Nanobody design against a Sporolactobacillaceae DUF1934 protein

The target is a DUF1934 domain-containing protein from Sporolactobacillaceae. Its binding site consists of largely hydrophobic strands, with a few polar and charged residues, and the adjoining loops. Every structure and binding outcome described here is computed, not measured.

Target sequence: MNNVNRSYTDKQAADFQQPVMIHLISKVMRPDGPTEEMELYTDGVLYKKGAVFYLRYREEVKDIGPVDHTIKIQDGEGMILRKGPVAMRQPLKAGASTEGTYETPLGMMRTLTETDRCHVRWHEEQGCGHIDLGYHLYLQGQDVGWFHLNFQLKKAH

Starting nanobody: DVQLVESGGGLVNPGGSLRLSCAASGRTFSIATMGWFRQAPGKEREFVVAISPSGSTRDAVSLEGRFTISRDNAKNTVYLQINSLRPEDTAVYYCASAYLVGSKDSPTPTVRVYWGQGTLVTVSS

Structure prediction before any mutation:
């Protein structure tokens, strides 16, 4: 067991850029509806720069077109970024509420999140890891629901 | 799904006024941001004006306040009042709606924009 005097974490590993396979499991619980679950299998790239991870992937979204996703994350704090026909910027901070935006052709729409989970783990020797986001979302004052996004990551090749 | 149907277009004289209507189907009107765009011949579609669910408005600065949007949530209808019409305002005018849709088509929350078929406004030169 390799323990350092102060701590050991993924933050101390060298910077890298790693193609990954992504299995995203999304669970949504709406205030007055059933829990919905959806999955996405895709490819992307995981970057590590200092203590911060960036996951980037492209999703083809029906009736919207291609969306470029970036998940910027370190433990307890993150940012969901989307670029495409509509753009999104959503800060996340565990135990806190943060404001975000959707940019649309009709203008900016404000979001609010109440985040309870914002975790990243990468196991360099096994070439796998995960990102775990849990938050309650409001859009322009409307309660949208609770979201749990779990990204299972595996080194490609 | 949302259907948007514009009406009220036609031929008008310069300096005149015109009121366009957009009837929305579906149950999401009260939570949607509504807007108007236009597309002149040979040009790209451009933003005119938008109104939030709470009634806050935003318009294109270049249009000098001549375009006013309003909404009637009881009738699921949004309006565009166009004043001091100029030949340059000749275009097809499109109603648009933006609101959050569920995860049916994406594992994360997504805002979609829906478009109407358009109504033609012609300002005589």
């Amino acid at each position: 067991m390799n323990n350092v005097n102060r701590s050991y974490t993924d933050k101390q590993a060298a910077d890298f850029q790693q193609p990954v396979m992504i299995h995203l499991i999304s669970k949504v619980m709406r205030p007055d509806g059933p829990t919905e679950e959806m999955e996405l299998y895709t490819d992307g790239v995981l970057y590590k720069k200092g203590a911060v991870f960036y996951l980037r992937y492209r999703e083809e979204v029906k009736d919207i077109g291609p969306v470029d996703h970036t998940i910027k994350i370190q433990d307890g704090e993150g940012m969901i970024l989307r670029k495409g026909p509509v753009a999104m910027r959503q800060p996340l901070k565990a135990g806190a509420s943060t404001e975000g935006t959707y940019e649309t052709p009709l203008g900016m729409m404000r979001t609010l999140t109440e985040t309870d989970r914002c975790h990243v783990r990468w196991h360099e020797e096994q070439g796998c890891g995960h990102i775990d986001l849990g938050y309650h979302l409001y859009l322009q004052g409307q309660d949208v629901g609770w979201f749990h996004l779990n990204f299972q990551l595996k080194k490609a090749h | 799904d949302v259907q948007l149907v514009e009406s009220g277009g036609g031929l008008v004289n310069p300096g005149g006024s015109l009121r366009l209507s957009c009837a929305a189907s579906g149950r999401t009107f009260s939570i949607a941001t509504m807007g108007w765009f236009r597309q002149a011949p040979g040009k790209e579609r451009e933003f005119v004006v938008a109104i939030s669910p709470s009634g806050s408005t935003r318009d294109a600065v270049s249009l000098e306040g001549r375009f006013t949007i309003s909404r009637d949530n009881a009738k699921n209808t949004v309006y565009l009042q166009i004043n001091s019409l100029r030949p340059e305002d000749t275009a097809v005018y499109y109603c648009a709606s933006a609101y959050l849709v569920g995860s049916k088509d994406s594992p994360t929350p997504t805002v979609r924009v829906y478009w109407g078929q358009g109504t033609l406004v012609t300002v005589s030169s």

Numbering is sequential along each chain and follows no antibody scheme. Each variant is built on the running best and compared with it.

The first variant is Arg112Tyr, in CDR3. The arginine forms a salt bridge with target Asp63, hydrogen-bonds to the Lys62 backbone and lies against Ile64. The substitution is predicted to be severely damaging. No reliable binding pose emerges, possibly because a rigid, neutral ring cannot reproduce arginine's hold on this loop.

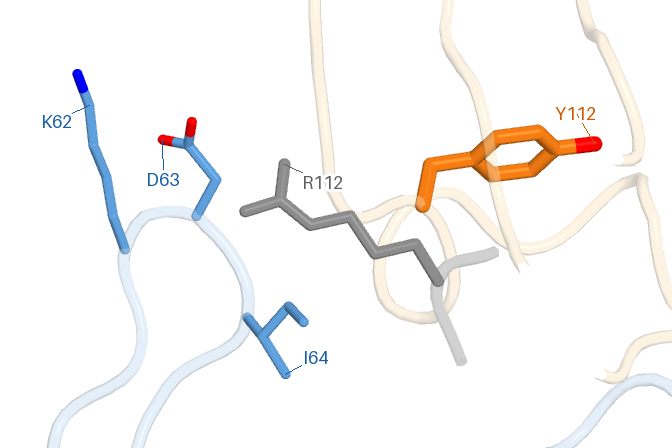
Arg112Tyr near target Lys62, Asp63 and Ile64, with the old side chain gray, the new one orange and target residues blue. In every panel, a dashed line is a polar contact in that particular model; the description keeps to bonds found in a majority of the models.

Ser106Lys and Pro107Ile come together in CDR3. The serine hydrogen-bonds to target Glu59, while the proline rests on target Leu24, Met38 and Leu40. The modelled interface deteriorates. Lysine meets target Val61 without bonding to Glu59, and isoleucine keeps a backbone hydrogen bond to target Ser26 but leaves Met38. Binder Ser103 also loses its bond to target Glu36. Either substitution could be responsible.

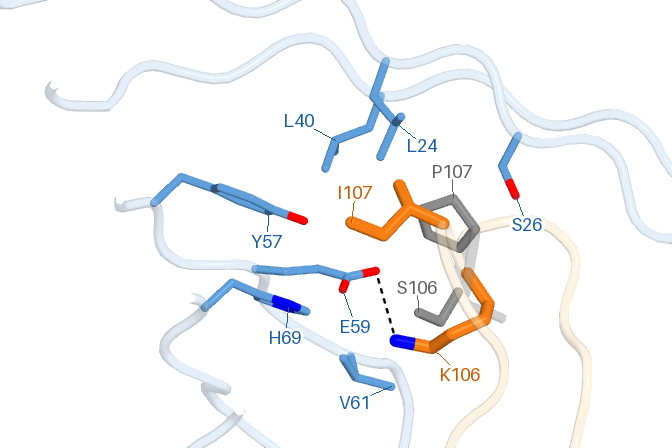
Ser106Lys and Pro107Ile with target Leu24, Ser26, Leu40, Glu59 and Val61.

Tyr99Leu replaces a CDR3 residue that has no persistent target contact. It is predicted to be advantageous and joins the running best. Leucine makes no lasting contact either. Elsewhere, binder Val111 gains target Val86, while binder Ala98 and Pro107 lose target Leu106 and Met38, respectively. The contacts do not clearly explain the gain, which may come from loop shape.

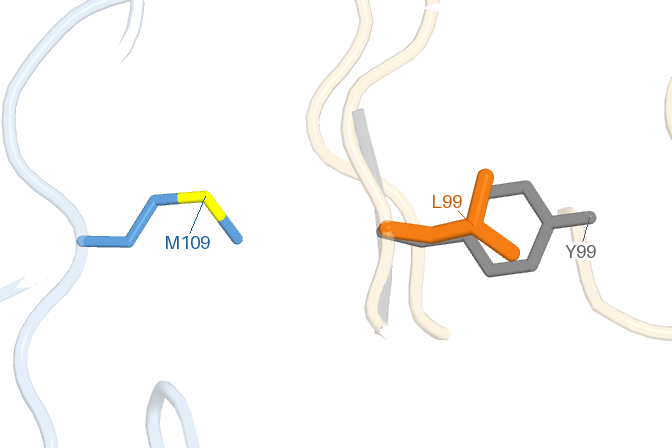
Tyr99Leu with target Met109.

Ser106Arg changes the serine that bonds to target Glu59 and now also touches Val61. The predicted effect is negative. Arginine forms a salt bridge with target Glu59 but also approaches target Arg82, so repulsion between the positive charges may outweigh the new pairing.

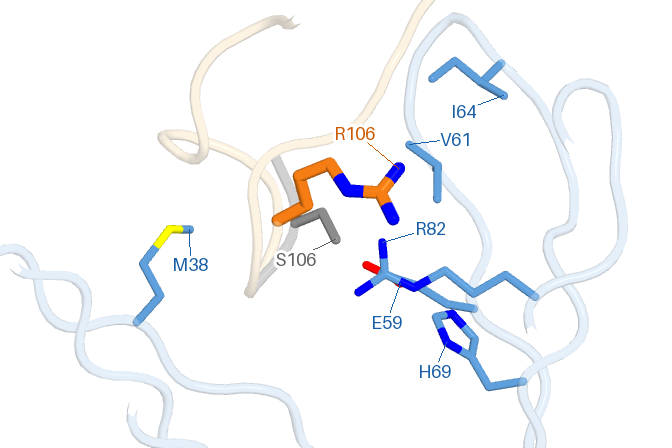
Ser106Arg among target Glu59, Val61, His69 and Arg82.

The next variant pairs Met34Asn in CDR1 with Gly102Ile in CDR3. The old residues only graze target Leu106 and Arg30, respectively. The pair is predicted to stabilize the complex, and both are carried forward. Asparagine stays marginal, whereas isoleucine settles against target Val28 and Arg30 and hydrogen-bonds to Arg30 through its backbone. Binder Thr108 loses its bond to target Arg82. The added packing is a plausible cause, although neither substitution is tested alone.

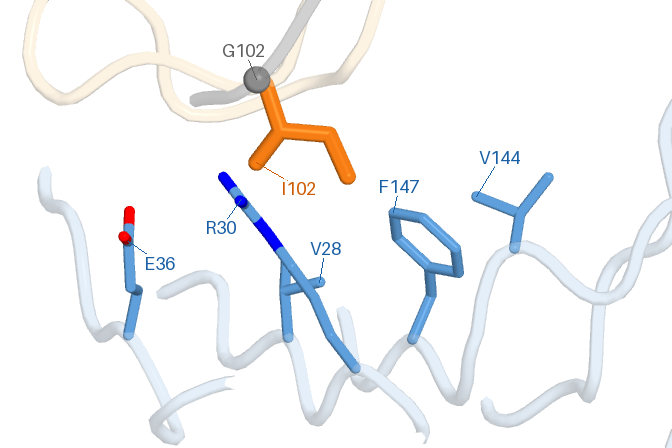
Gly102Ile with target Val28, Arg30, Glu36, Val144 and Phe147.

Gly35Met alters a CDR1 glycine that just brushes target Leu106. By the model, this variant is far less likely to bind. Methionine reaches target Met109 and Gln140, but the nanobody shifts: its framework Phe37 leaves target Pro105 and Leu106, and its Thr33 loses a hydrogen bond to target Gln140. The original pose probably lacks room for so long a side chain.

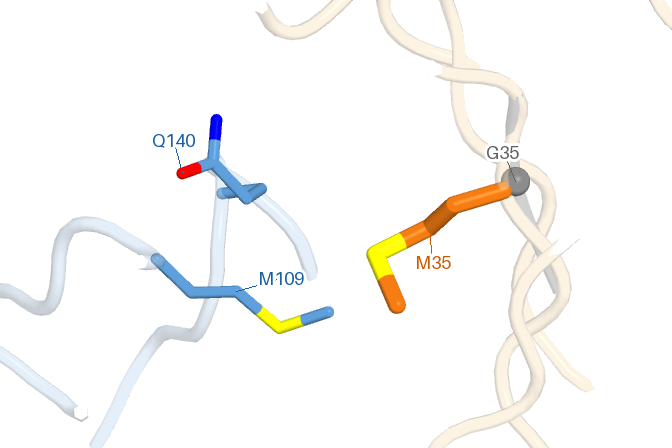
Gly35Met near target Met109 and Gln140, with the old binder overlaid on the new pose.

Val113Leu lengthens a CDR3 side chain in light contact with target Val86, Thr104 and Pro105. It is predicted to destabilize the complex. Leucine presses against target Pro105 and Leu106, while binder Arg112 loses its packing against target Asp63. The extra bulk may displace that neighbouring arginine.

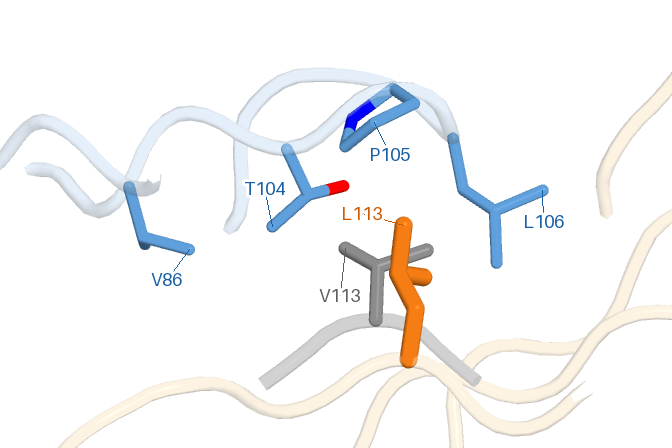
Val113Leu beside target Val86, Thr104, Pro105 and Leu106.

Thr33Tyr in CDR1 is combined with Ser52Thr in CDR2. The original threonine touches target Leu106 and bonds to Gln140, which the serine only skims. The combination is predicted to be damaging. Tyrosine spreads across target Leu106 to Met109 and Gln140, trading the Gln140 hydrogen bond for one to the Met108 backbone, and binder Thr52 finds no stable partner. The lost bond may matter more than the wider contact, but the two substitutions cannot be separated.

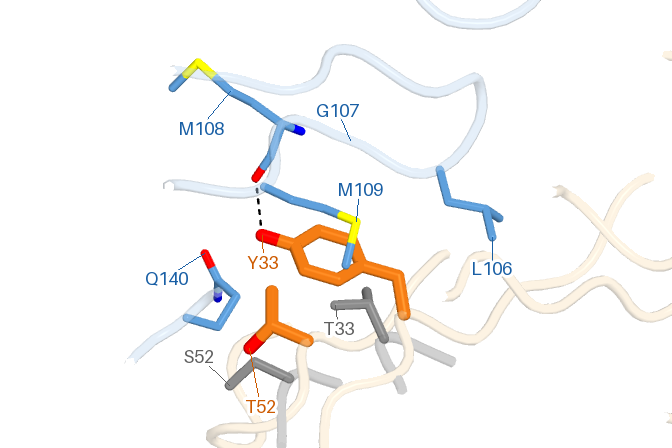
Thr33Tyr and Ser52Thr with target Leu106 to Met109 and Gln140.

Another variant carries Arg58Thr in CDR2 and Pro107Leu. The arginine bonds to the backbone of target Leu106; the proline covers target Leu24, Met38 and Leu40, with its backbone bonded to Ser26. The modelled interface deteriorates sharply. Threonine falls out of contact, and leucine moves toward target Val28 and Glu36, giving up Leu24, Leu40 and the Ser26 bond. Binder Thr33 and Pro109 also lose their bonds to target Gln140 and Arg82. Disturbing two separate anchors may explain the size of the loss.

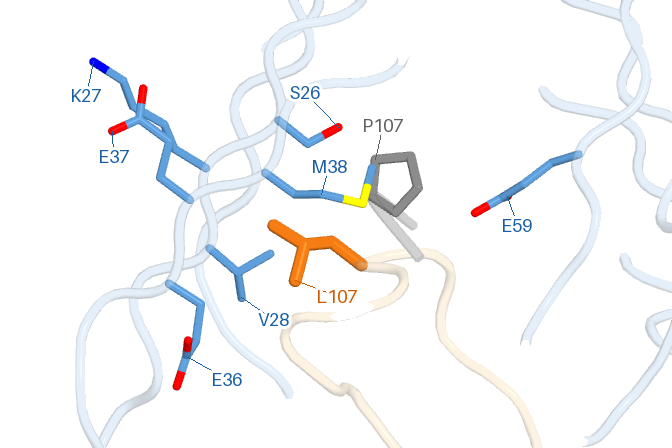
Pro107Leu with target Ser26 to Val28 and Glu36 to Met38.

Ile102Val and Thr110Ser each trim a CDR3 side chain. The isoleucine engages target Val28 and Arg30, and the threonine lightly touches target Ile64, Arg82 and Tyr102. The pair is predicted to be tolerated, with no clear gain, and is not kept. Valine contacts target Met38 and Phe147 instead, serine stays peripheral, and binder Arg112 loses its salt bridge. The new packing may offset these losses.

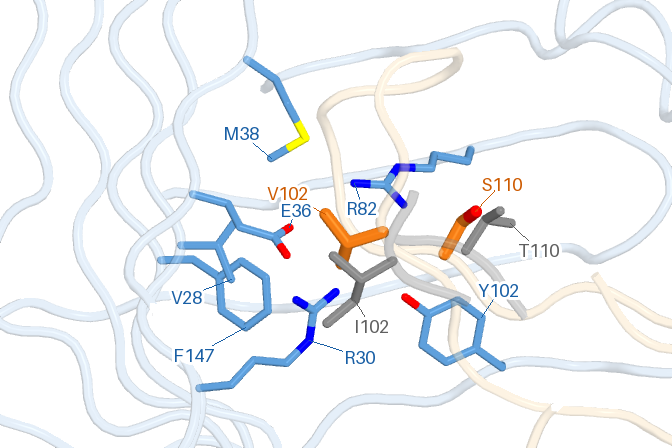
Ile102Val and Thr110Ser with target Val28, Arg30, Met38, Arg82, Tyr102 and Phe147.

Thr110Leu puts a larger, nonpolar side chain at that same loosely engaged threonine. The predicted effect is about neutral, so the running best stands. Leucine reaches target Val61 and Ile64, but binder Arg112 again loses its salt bridge to target Asp63, and the two effects may cancel.

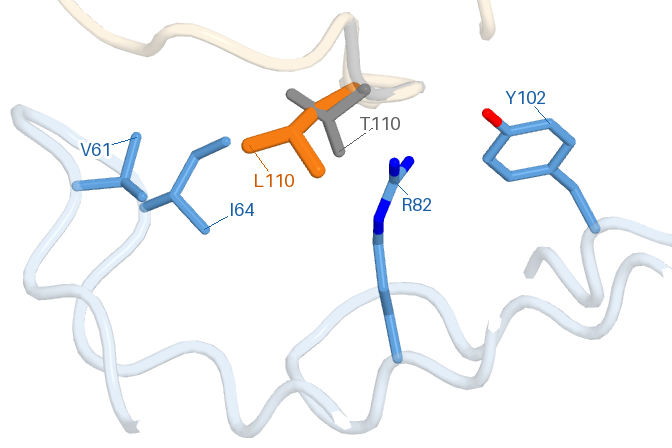
Thr110Leu near target Val61, Ile64, Arg82 and Tyr102.

Ser103Gly and Ser106Thr change two CDR3 serines, the first now grazing target Met38 and the second bonded to target Glu59. The variant is about as likely to bind, by the model, and is not adopted. Glycine remains marginal, while threonine keeps the bond and touches target Val61, suggesting that a small hydroxyl side chain suffices here.

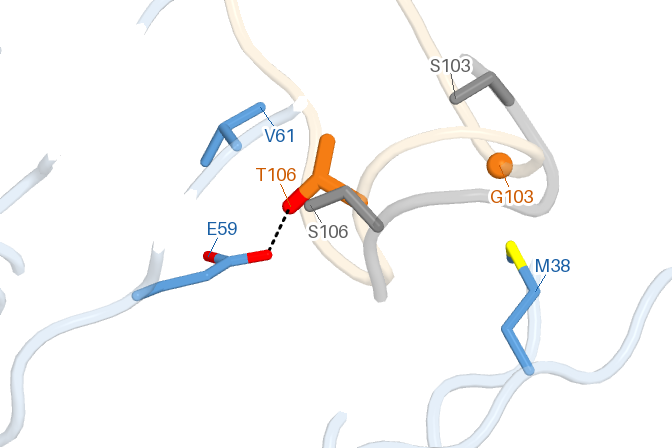
Ser103Gly and Ser106Thr with target Met38, Glu59 and Val61.

Pro53Arg in CDR2 is tried with Ile102Val. The proline lies against target Gln140, and the isoleucine against target Val28 and Arg30. Together the substitutions are predicted to destabilize the complex. Arginine contacts target Gln142 instead, valine hardly reaches the target, and binder Arg112 loses its salt bridge. Because valine is tolerated in another pairing, replacing the proline is the likelier cause, though this is unproven.

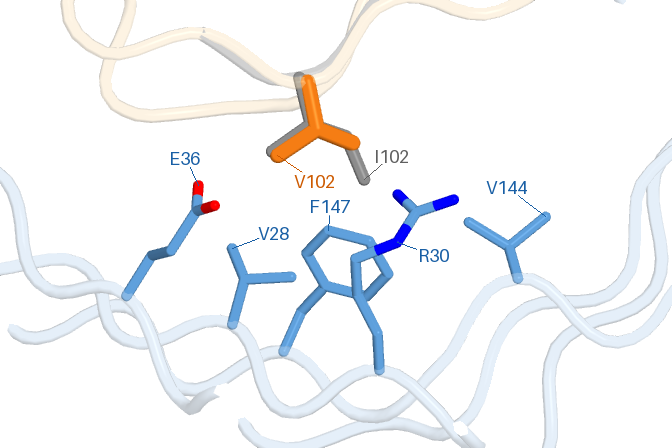
Ile102Val with target Val28, Arg30, Glu36, Val144 and Phe147.

Pro53Asp changes only the proline beside target Gln140. The modelled interface deteriorates. Aspartate keeps that contact and even adds a hydrogen bond, so the contacts do not explain the result. Proline's rigidity may help to shape CDR2, or a charge may be unwelcome here.

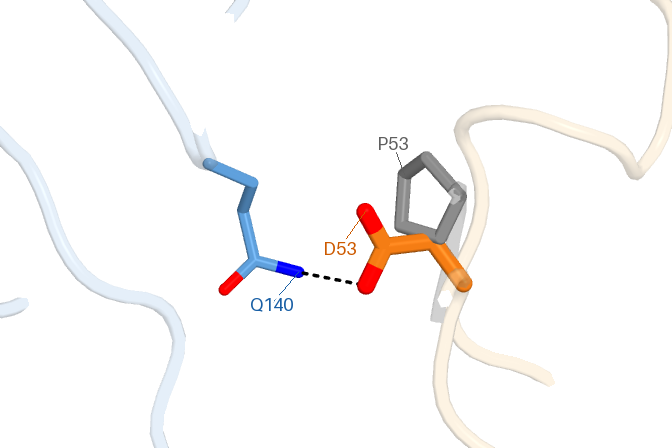
Pro53Asp beside target Gln140.

Thr110His puts a polar ring in place of the threonine that skims target Ile64, Arg82 and Tyr102. The modelled interface improves, and the substitution is kept. Histidine nestles among target Val61, Ile64, Val67 and Arg82, and binder Thr108 regains its bond to Arg82. Unlike leucine, histidine adds packing while binder Arg112 keeps its salt bridge, which may account for the difference.

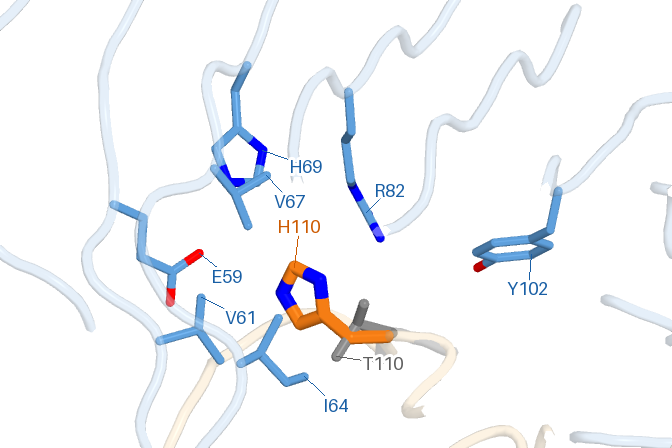
Thr110His among target Val61, Ile64, Val67 and Arg82.

The overall best design carries Met34Asn, Tyr99Leu, Gly102Ile and Thr110His. By the model it is far more likely to bind than the starting nanobody, and its interface is predicted with confidence.

Final sequence: DVQLVESGGGLVNPGGSLRLSCAASGRTFSIATNGWFRQAPGKEREFVVAISPSGSTRDAVSLEGRFTISRDNAKNTVYLQINSLRPEDTAVYYCASALLVISKDSPTPHVRVYWGQGTLVTVSS

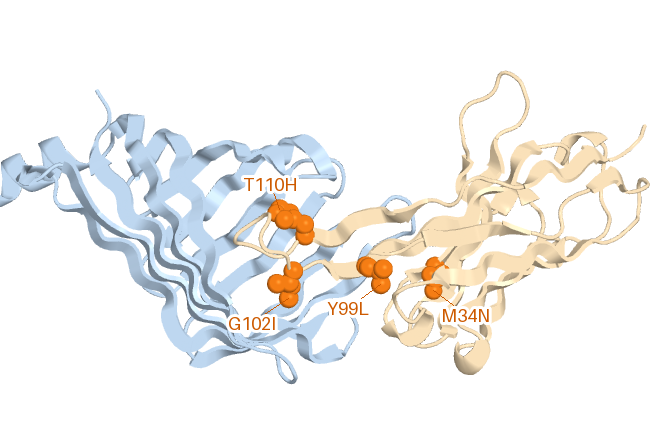
The final complex, with the target pale blue, the binder pale orange and side chains that differ from the start as orange spheres.

The predictions favor a binder whose CDR3 carries most of the interface. Nonpolar side chains cover the strands: binder Leu100 on target Tyr102, Leu139 and Val144, binder Pro107 on target Leu24 and Leu40, binder Pro109 on target Phe147, and binder Val111 on target Tyr102 and Met109. They also favor a branched hydrophobic residue at binder position 102, a small hydroxyl at 106, histidine at 110 and arginine at 112, with leucine over tyrosine at 99. Outside CDR3, binder Phe37 and Arg58 hold the target's Leu106 loop, while binder Thr33 and Pro53 meet target Gln140.

The predictions disfavor tyrosine at binder position 112, a long positive side chain at 106, added bulk at 35 or 113, and a charged replacement for Pro53. Changes at 33, 58 and 107 also look risky, although they are tested only in pairs. Added contact tends to help in the model when the existing pose and its main anchors survive.